The target is a rhodanese domain-containing protein from Campylobacter.

Target sequence: MRKILLLGAAAAMAFAEISTVQVSPEAIKNYEQIVDIRTPAEWMETGVIKGAKTITFNATDKEGFLNELKANVDLKKPVALICRSGRRSAAAAMMIDSPELNIINLDGGMGSLINQGYKTTPYQK

Starting nanobody, numbered sequentially along the chain: QLQLVESGGGLVQAGGSMRLSCAASRNIGFSLVGWHRQAPGKQRELVAKILGGDTSYADSVKGRFTISRDNTKNTVYLQMNSLKVEDTAVYYCAAFSSRADNLYWGQGTQVTVSS

Co-folded model of the target and the binder:
Amino acid sequence: MRKILLLGAAAAMAFAEISTVQVSPEAIKNYEQIVDIRTPAEWMETGVIKGAKTITFNATDKEGFLNELKANVDLKKPVALICRSGRRSAAAAMMIDSPELNIINLDGGMGSLINQGYKTTPYQK
Amino acid sequence: QLQLVESGGGLVQAGGSMRLSCAASRNIGFSLVGWHRQAPGKQRELVAKILGGDTSYADSVKGRFTISRDNTKNTVYLQMNSLKVEDTAVYYCAAFSSRADNLYWGQGTQVTVSS
Repeated sequence: MRKILLLGAAAAMAFAEISTVQVSPEAIKNYEQIVDIRTPAEWMETGVIKGAKTITFNATDKEGFLNELKANVDLKKPVALICRSGRRSAAAAMMIDSPELNIINLDGGMGSLINQGYKTTPYQK
Repeated sequence: QLQLVESGGGLVQAGGSMRLSCAASRNIGFSLVGWHRQAPGKQRELVAKILGGDTSYADSVKGRFTISRDNTKNTVYLQMNSLKVEDTAVYYCAAFSSRADNLYWGQGTQVTVSS
């Protein structure tokens, strides 16, 4: 007689290791999916990385932020987050971290990227 | 100007317990708080987070560590039980304030677990 072994799956909420990358004009070429999580005023002021999606981070609405990401990028692929200095993008990565996501925090943000000579694309809605 | 101050670290024997505190210098309405740690020669890693009432833990600490908050004291706690030598690290709290639109870090508190 074969015994049926039922392995109980514990639904453990685990963290994925968050990748932090120092931003540079060369480093951003490695990412197909870049999301600029700053505010519209900031996008208007500086412009954005060419091809980046623009989704403002709201730390009080995790589900809303995830829904905006899902509508704009493929969450089965790496997603790089960038803000002004890296602080908001680190918070966003911490908020949404899960084993099923591959989130990269671009540390130094748009401030560092622009100071390194990156030429931004004007924001158009 | 907001400051986060960690406290409660120190030396503890393996199998022991310790509670860390992360106190904000003023009430800024934290929405997201995380405890991170950095062992010598390692990258800083998230070990626990709390968002509203929802808590999450790294696999390496699940069942041993508990994050909690006391809104009346602007303080977040990390209760660490069944401590292992591998838990030796500097522990940092990070808190995001939607009001300030910024992530704040504490200066860290050392936890040393002896065998």

All structures and binding outcomes here are computational predictions, and none has been measured.

Round 1 combines S31W, A58D and N102Q, which reduce predicted affinity for the target. Binder A58 originally rests against target F15, while the other two positions only graze the surface. The variant has no reliable pose, but a charge beside that aromatic ring is a plausible cost. The starting design remains the reference, the best so far.

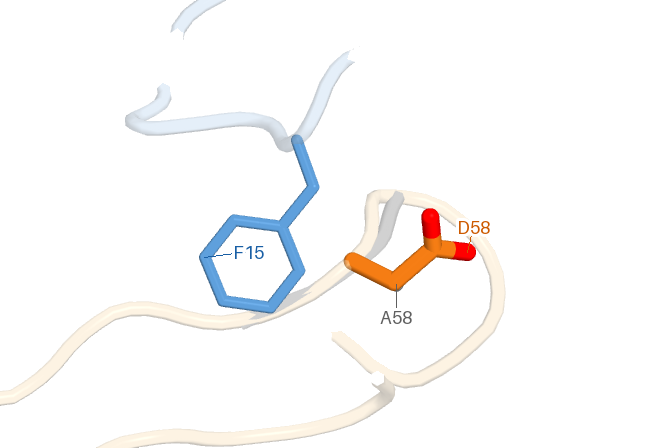
A58D near target F15, overlaid on the earlier pose, with the old side chain gray, the new one orange and target residues blue. In every panel, a dashed line is a polar contact in that particular model; the text goes by what most predictions agree on, which may be fewer bonds.

After Y57L, D101Y and N102P in round 2, the binder is expected to bind more loosely. The mutations remove the acid that pairs with target R88 and put a rigid proline into CDR3. Either could hurt, though the variant cannot be placed well enough to tell.

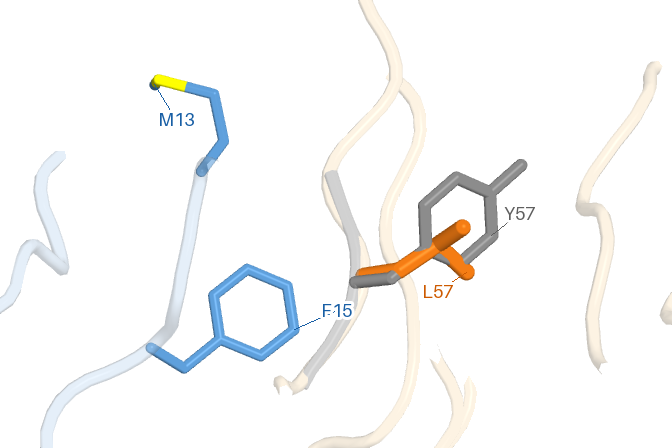
Y57L on the earlier pose, with target M13 and F15.

Round 3 tries F96L alone, and the predicted call is worse. In the reference, this CDR3 ring nestles against target F57, A59 and A91. Leucine yields no dependable pose, suggesting that hydrophobicity is not enough without the ring's size and shape.

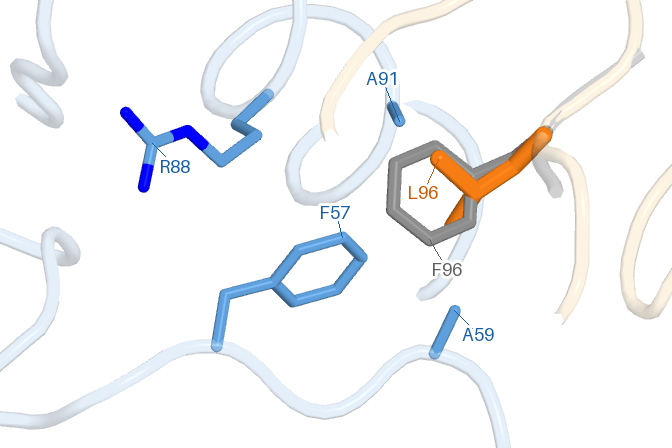
F96L on the earlier pose, with target F57, A59 and A91.

Versus the reference, round 4's K49F variant is modelled as the weaker binder. The CDR2 lysine lies along target F15 and M94 and hydrogen bonds to the backbone of target M94 and M95. A phenylalanine side chain cannot donate such bonds, which may explain the loss.

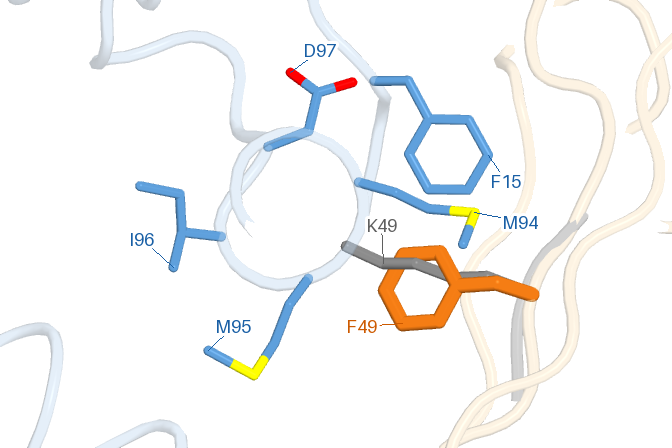
K49F on the earlier pose, with target F15, M94 and M95.

In round 5, the L103D substitution lowers predicted affinity. The CDR3 leucine sits against target R87, A90 and A91. Aspartate might seem a good partner for the arginine, but no clear pose emerges, perhaps because the two alanines need a nonpolar cover.

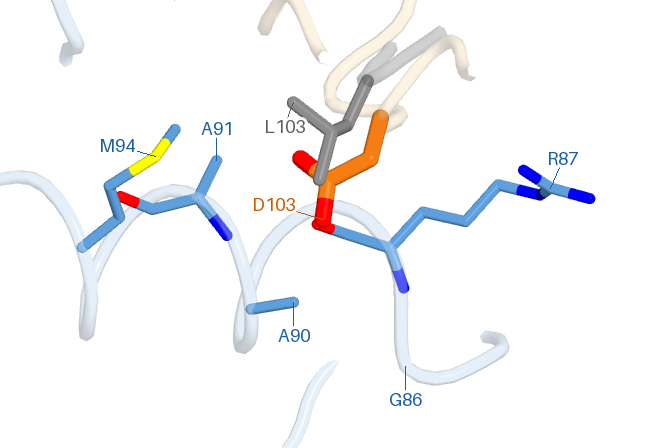
L103D on the earlier pose, with target R87, A90 and A91.

After D101E in round 6, the binder is expected to bind as before. The salt bridge to target R88 fades to a glancing contact with the longer acid, so that exact pairing seems dispensable. The reference keeps D101.

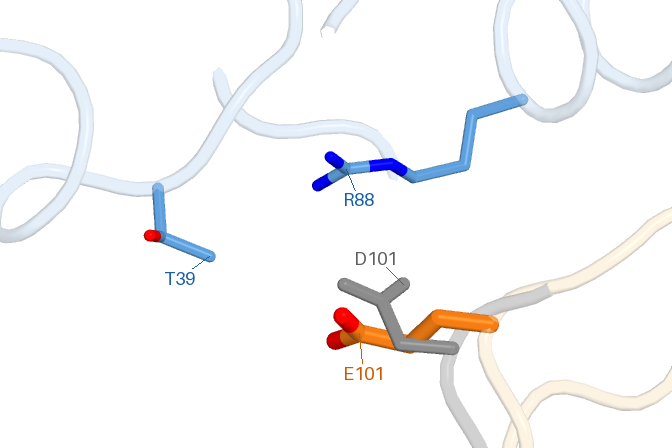
D101E with target T39 and R88.

Round 7 brings G29A, G53D and S56D, and the computed call is no real difference. Binder positions 29 and 53 make no lasting contact, and position 56 meets target F15 either way. Elsewhere, contacts appear with target A14 and R87 while one with target K62 goes, possibly an even trade. None of the mutations is kept.

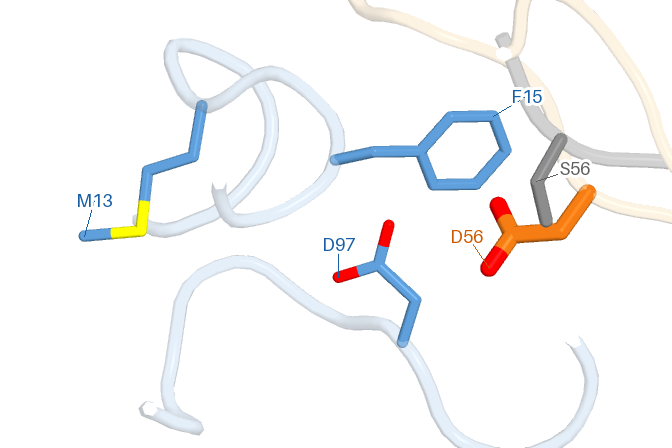
S56D with target M13, F15 and D97.

Round 8's variant, carrying L32A, K49F and L103E, is predicted to be a weaker binder than the reference. It trims a leucine that covers target M94 and M95, repeats an unfavorable lysine replacement and again makes binder position 103 acidic. With no trustworthy pose, all three are suspects.

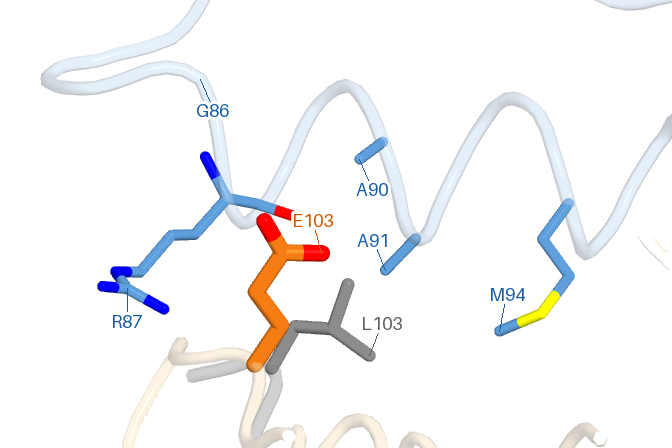
L103E on the earlier pose, with target R87, A90 and A91.

The Y57E substitution in round 9 enhances predicted affinity. The CDR2 tyrosine only brushes target M13, A14 and F15, and the glutamate has no consistent partner, so the contacts do not explain the gain. Y57E joins the reference.

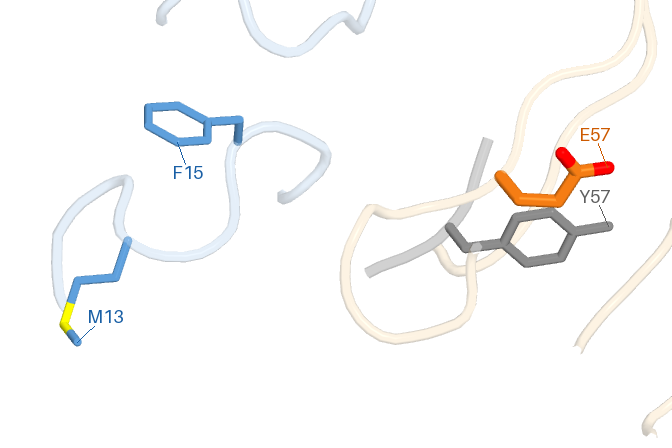
Y57E with target M13 and F15.

After K49E, D101W and L103F in round 10, the binder is expected to bind far more loosely. In the reference, K49 now hydrogen bonds to the backbone of target M94, M95 and D97, where an acid should be unwelcome. The bulky tryptophan beside target R88 could also hurt, but the pose is uncertain and the effects cannot be separated.

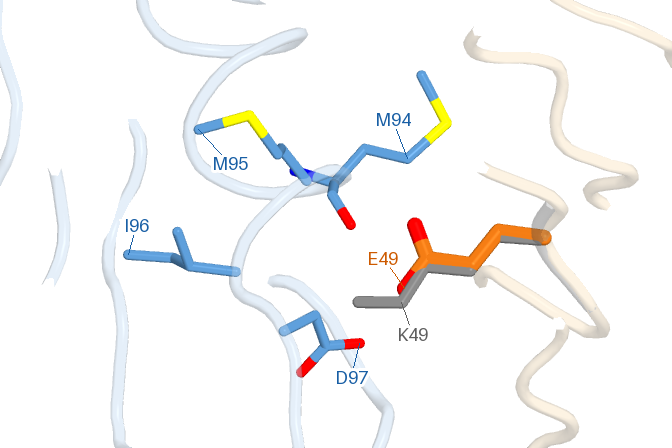
K49E on the earlier pose, with target M94, M95 and D97.

Round 11 tests F96P, and the predicted call is far worse. Proline removes the ring that meets target F57, A59 and A91 and constrains the CDR3 backbone, probably spoiling both packing and loop shape.

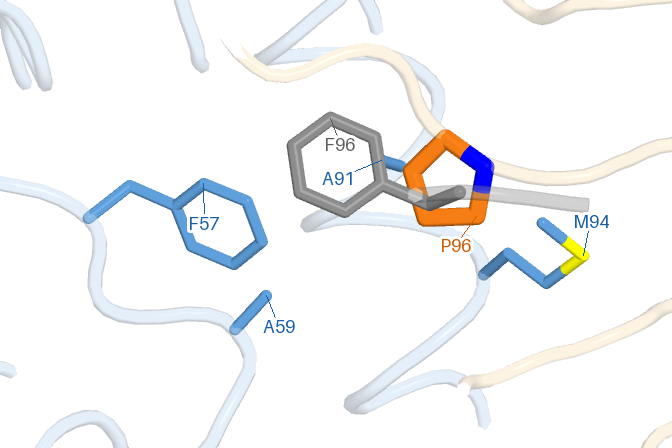
F96P on the earlier pose, with target F57, A59 and A91.

Against the reference, round 12's L51Y, N102D and L103Q variant is modelled as much the weaker binder. Binder L51 had leaned on target K62 and M95, and binder N102 had hydrogen bonded to target R87. No convincing pose remains. Swapping two leucines for more polar residues may be part of the cost.

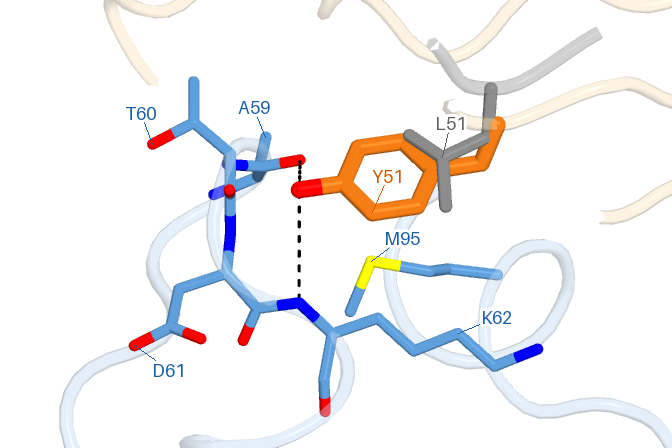
L51Y with target T60, K62 and M95.

In round 13, S31R, L51I and F96W sharply reduce predicted affinity. Tryptophan may overfill the space by target F57 and A91, isoleucine branches differently against target M95, and arginine adds bulk near target A59. These remain guesses, since the variant has no settled pose.

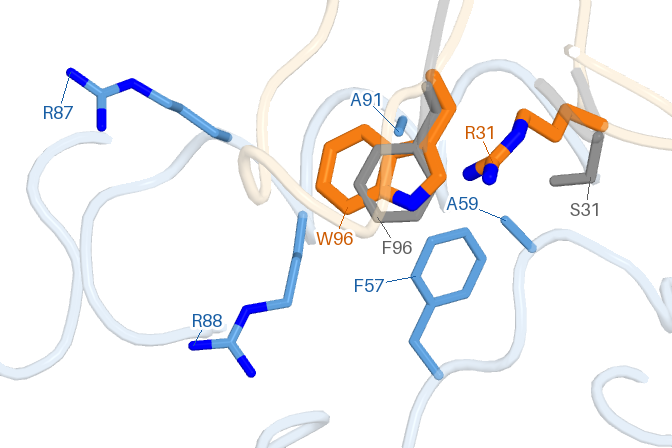
F96W and S31R with target F57, A59, R88 and A91.

After L32Y in round 14, binding is expected to be far looser. This CDR1 leucine fits against A91, M94 and M95 on a target helix. Tyrosine is longer and has a polar tip, and that snug hydrophobic spot probably cannot accommodate it.

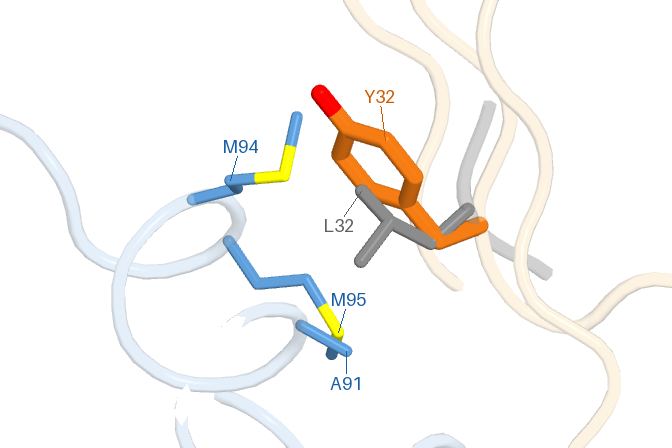
L32Y with target A91, M94 and M95.

Round 15 combines K49H, S98V and L103G, and the computed call is far worse. Histidine probably lacks lysine's reach to the target backbone, and glycine leaves no side chain near target A91. Binder S98 had only skimmed target A59 and T60, and without a reliable pose the valine's role is unclear.

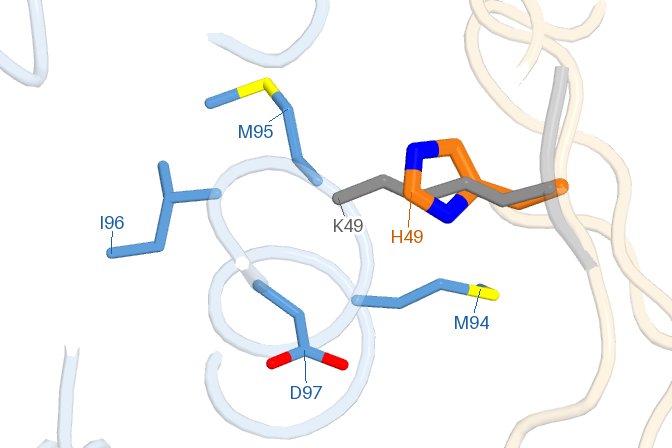
K49H on the earlier pose, with target M94, M95 and D97.

Versus the reference, round 16's F30G, S98Q and L103F variant is predicted to be much the stronger binder. The pose shifts, and binder Q98 hydrogen bonds to the backbone of target F57 and A59 while pressing against target N58. Binder F103 settles onto target A91 and M94, which the leucine only grazed, and binder G30 lightly touches target T60.

Longer reach and fuller packing plausibly drive the gain, though no mutation is isolated. L103F also appeared in round 10, a reminder that a losing combination does not condemn each member. All three mutations carry forward.

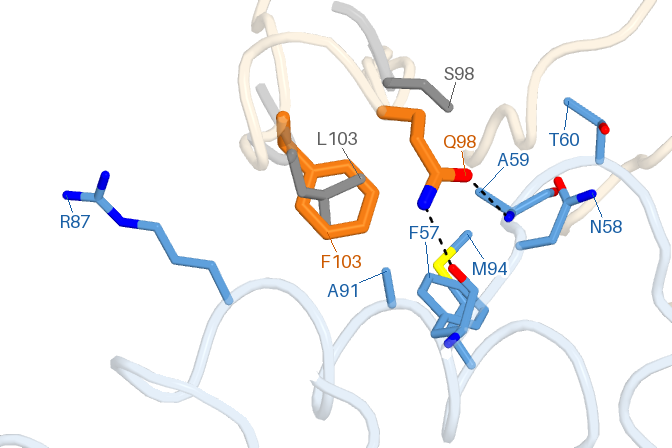
S98Q and L103F with target F57, N58, A59, A91 and M94.

Round 17's reversions, G30F, E57Y and F103L, lower predicted affinity. The leucine contacts target R87 in place of A91 and M94, and binder Q98 loses its bond to target F57. This variant is simply the starting design plus S98Q, so glutamine alone does not account for the progress. The reference stands.

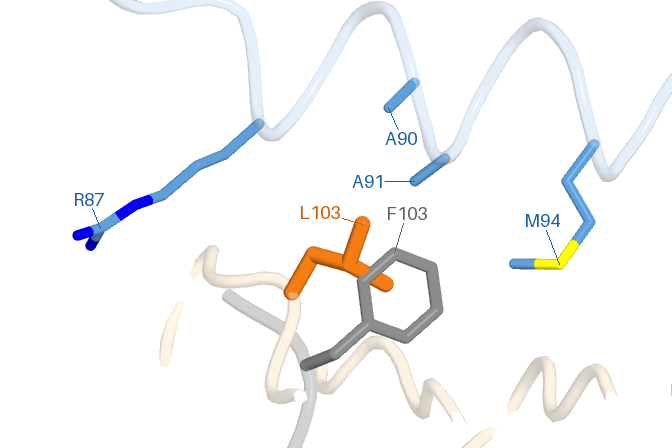
F103L with target R87, A91 and M94.

After L51W, F96E and F103V in round 18, the binder is expected to bind far more loosely. Both CDR3 rings that meet target A91 are gone, one replaced by a charge, and tryptophan may crowd target M95. Lost hydrophobic packing is a reasonable reading, though no firm pose confirms it.

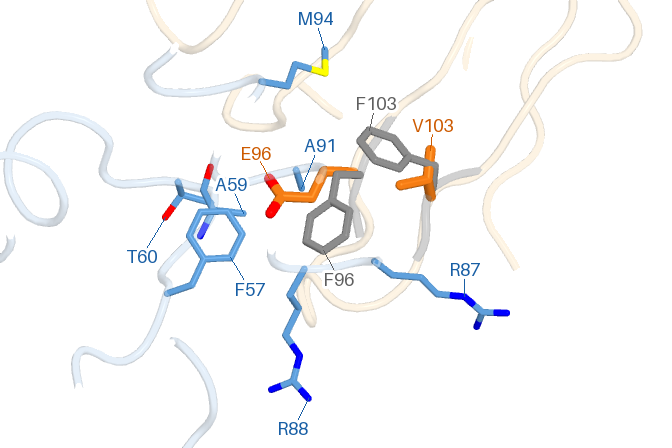
F96E and F103V on the earlier pose, with target F57, A59, A91 and M94.

Round 19 introduces G53D, S56R and R99K, and the predicted call is better. Binder R56 keeps the contact with target F15, extends to target S98 and P99, and forms a salt bridge and a backbone hydrogen bond with target D97. The pose shifts, and binder D54 comes against target K62. Binder D53 and K99 have no steady partners, so the arginine is the likeliest contributor, although it is not tested alone. All three are kept.

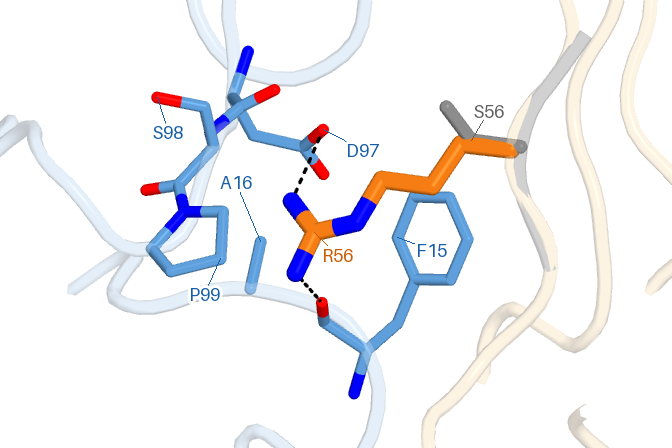
S56R with target F15, D97, S98 and P99, the old binder overlaid on the new pose.

The round 19 design is the best overall, with a confidently modelled interface and far better predicted binding than the start. It carries F30G, G53D, S56R, Y57E, S98Q, R99K and L103F.

Final sequence: QLQLVESGGGLVQAGGSMRLSCAASRNIGGSLVGWHRQAPGKQRELVAKILGDDTREADSVKGRFTISRDNTKNTVYLQMNSLKVEDTAVYYCAAFSQKADNFYWGQGTQVTVSS

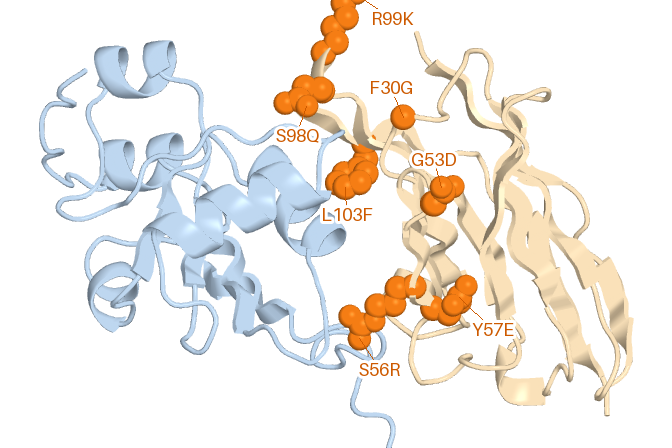
The final complex, with the target pale blue, the binder pale orange and side chains that differ from the start as orange spheres.

For this target, the predictions favor a closely fitted hydrophobic cover over its A91, M94 and M95 and its neighboring F57 and A59. The binder supplies that with leucines at 32 and 51 and phenylalanines at 96 and 103, while its L46 and A58 meet target F15. Single mutations make the clearest case for keeping L32 and F96.

Around that patch, the predictions favor long polar side chains on the binder: lysine at 49 and glutamine at 98 to reach the target backbone, and arginine at 56 to pair with target D97. Binder D54 and D101 complement target K62 and R88, with glutamate also tolerated at 101. Glutamate at binder position 57 is favored for reasons the contacts do not reveal.

The changes to avoid, by these predictions, are replacing binder K49 or F96, putting a bulky ring at 32, and making 103 acidic, polar or very small, although the last two of those options at 103 appear only alongside other mutations.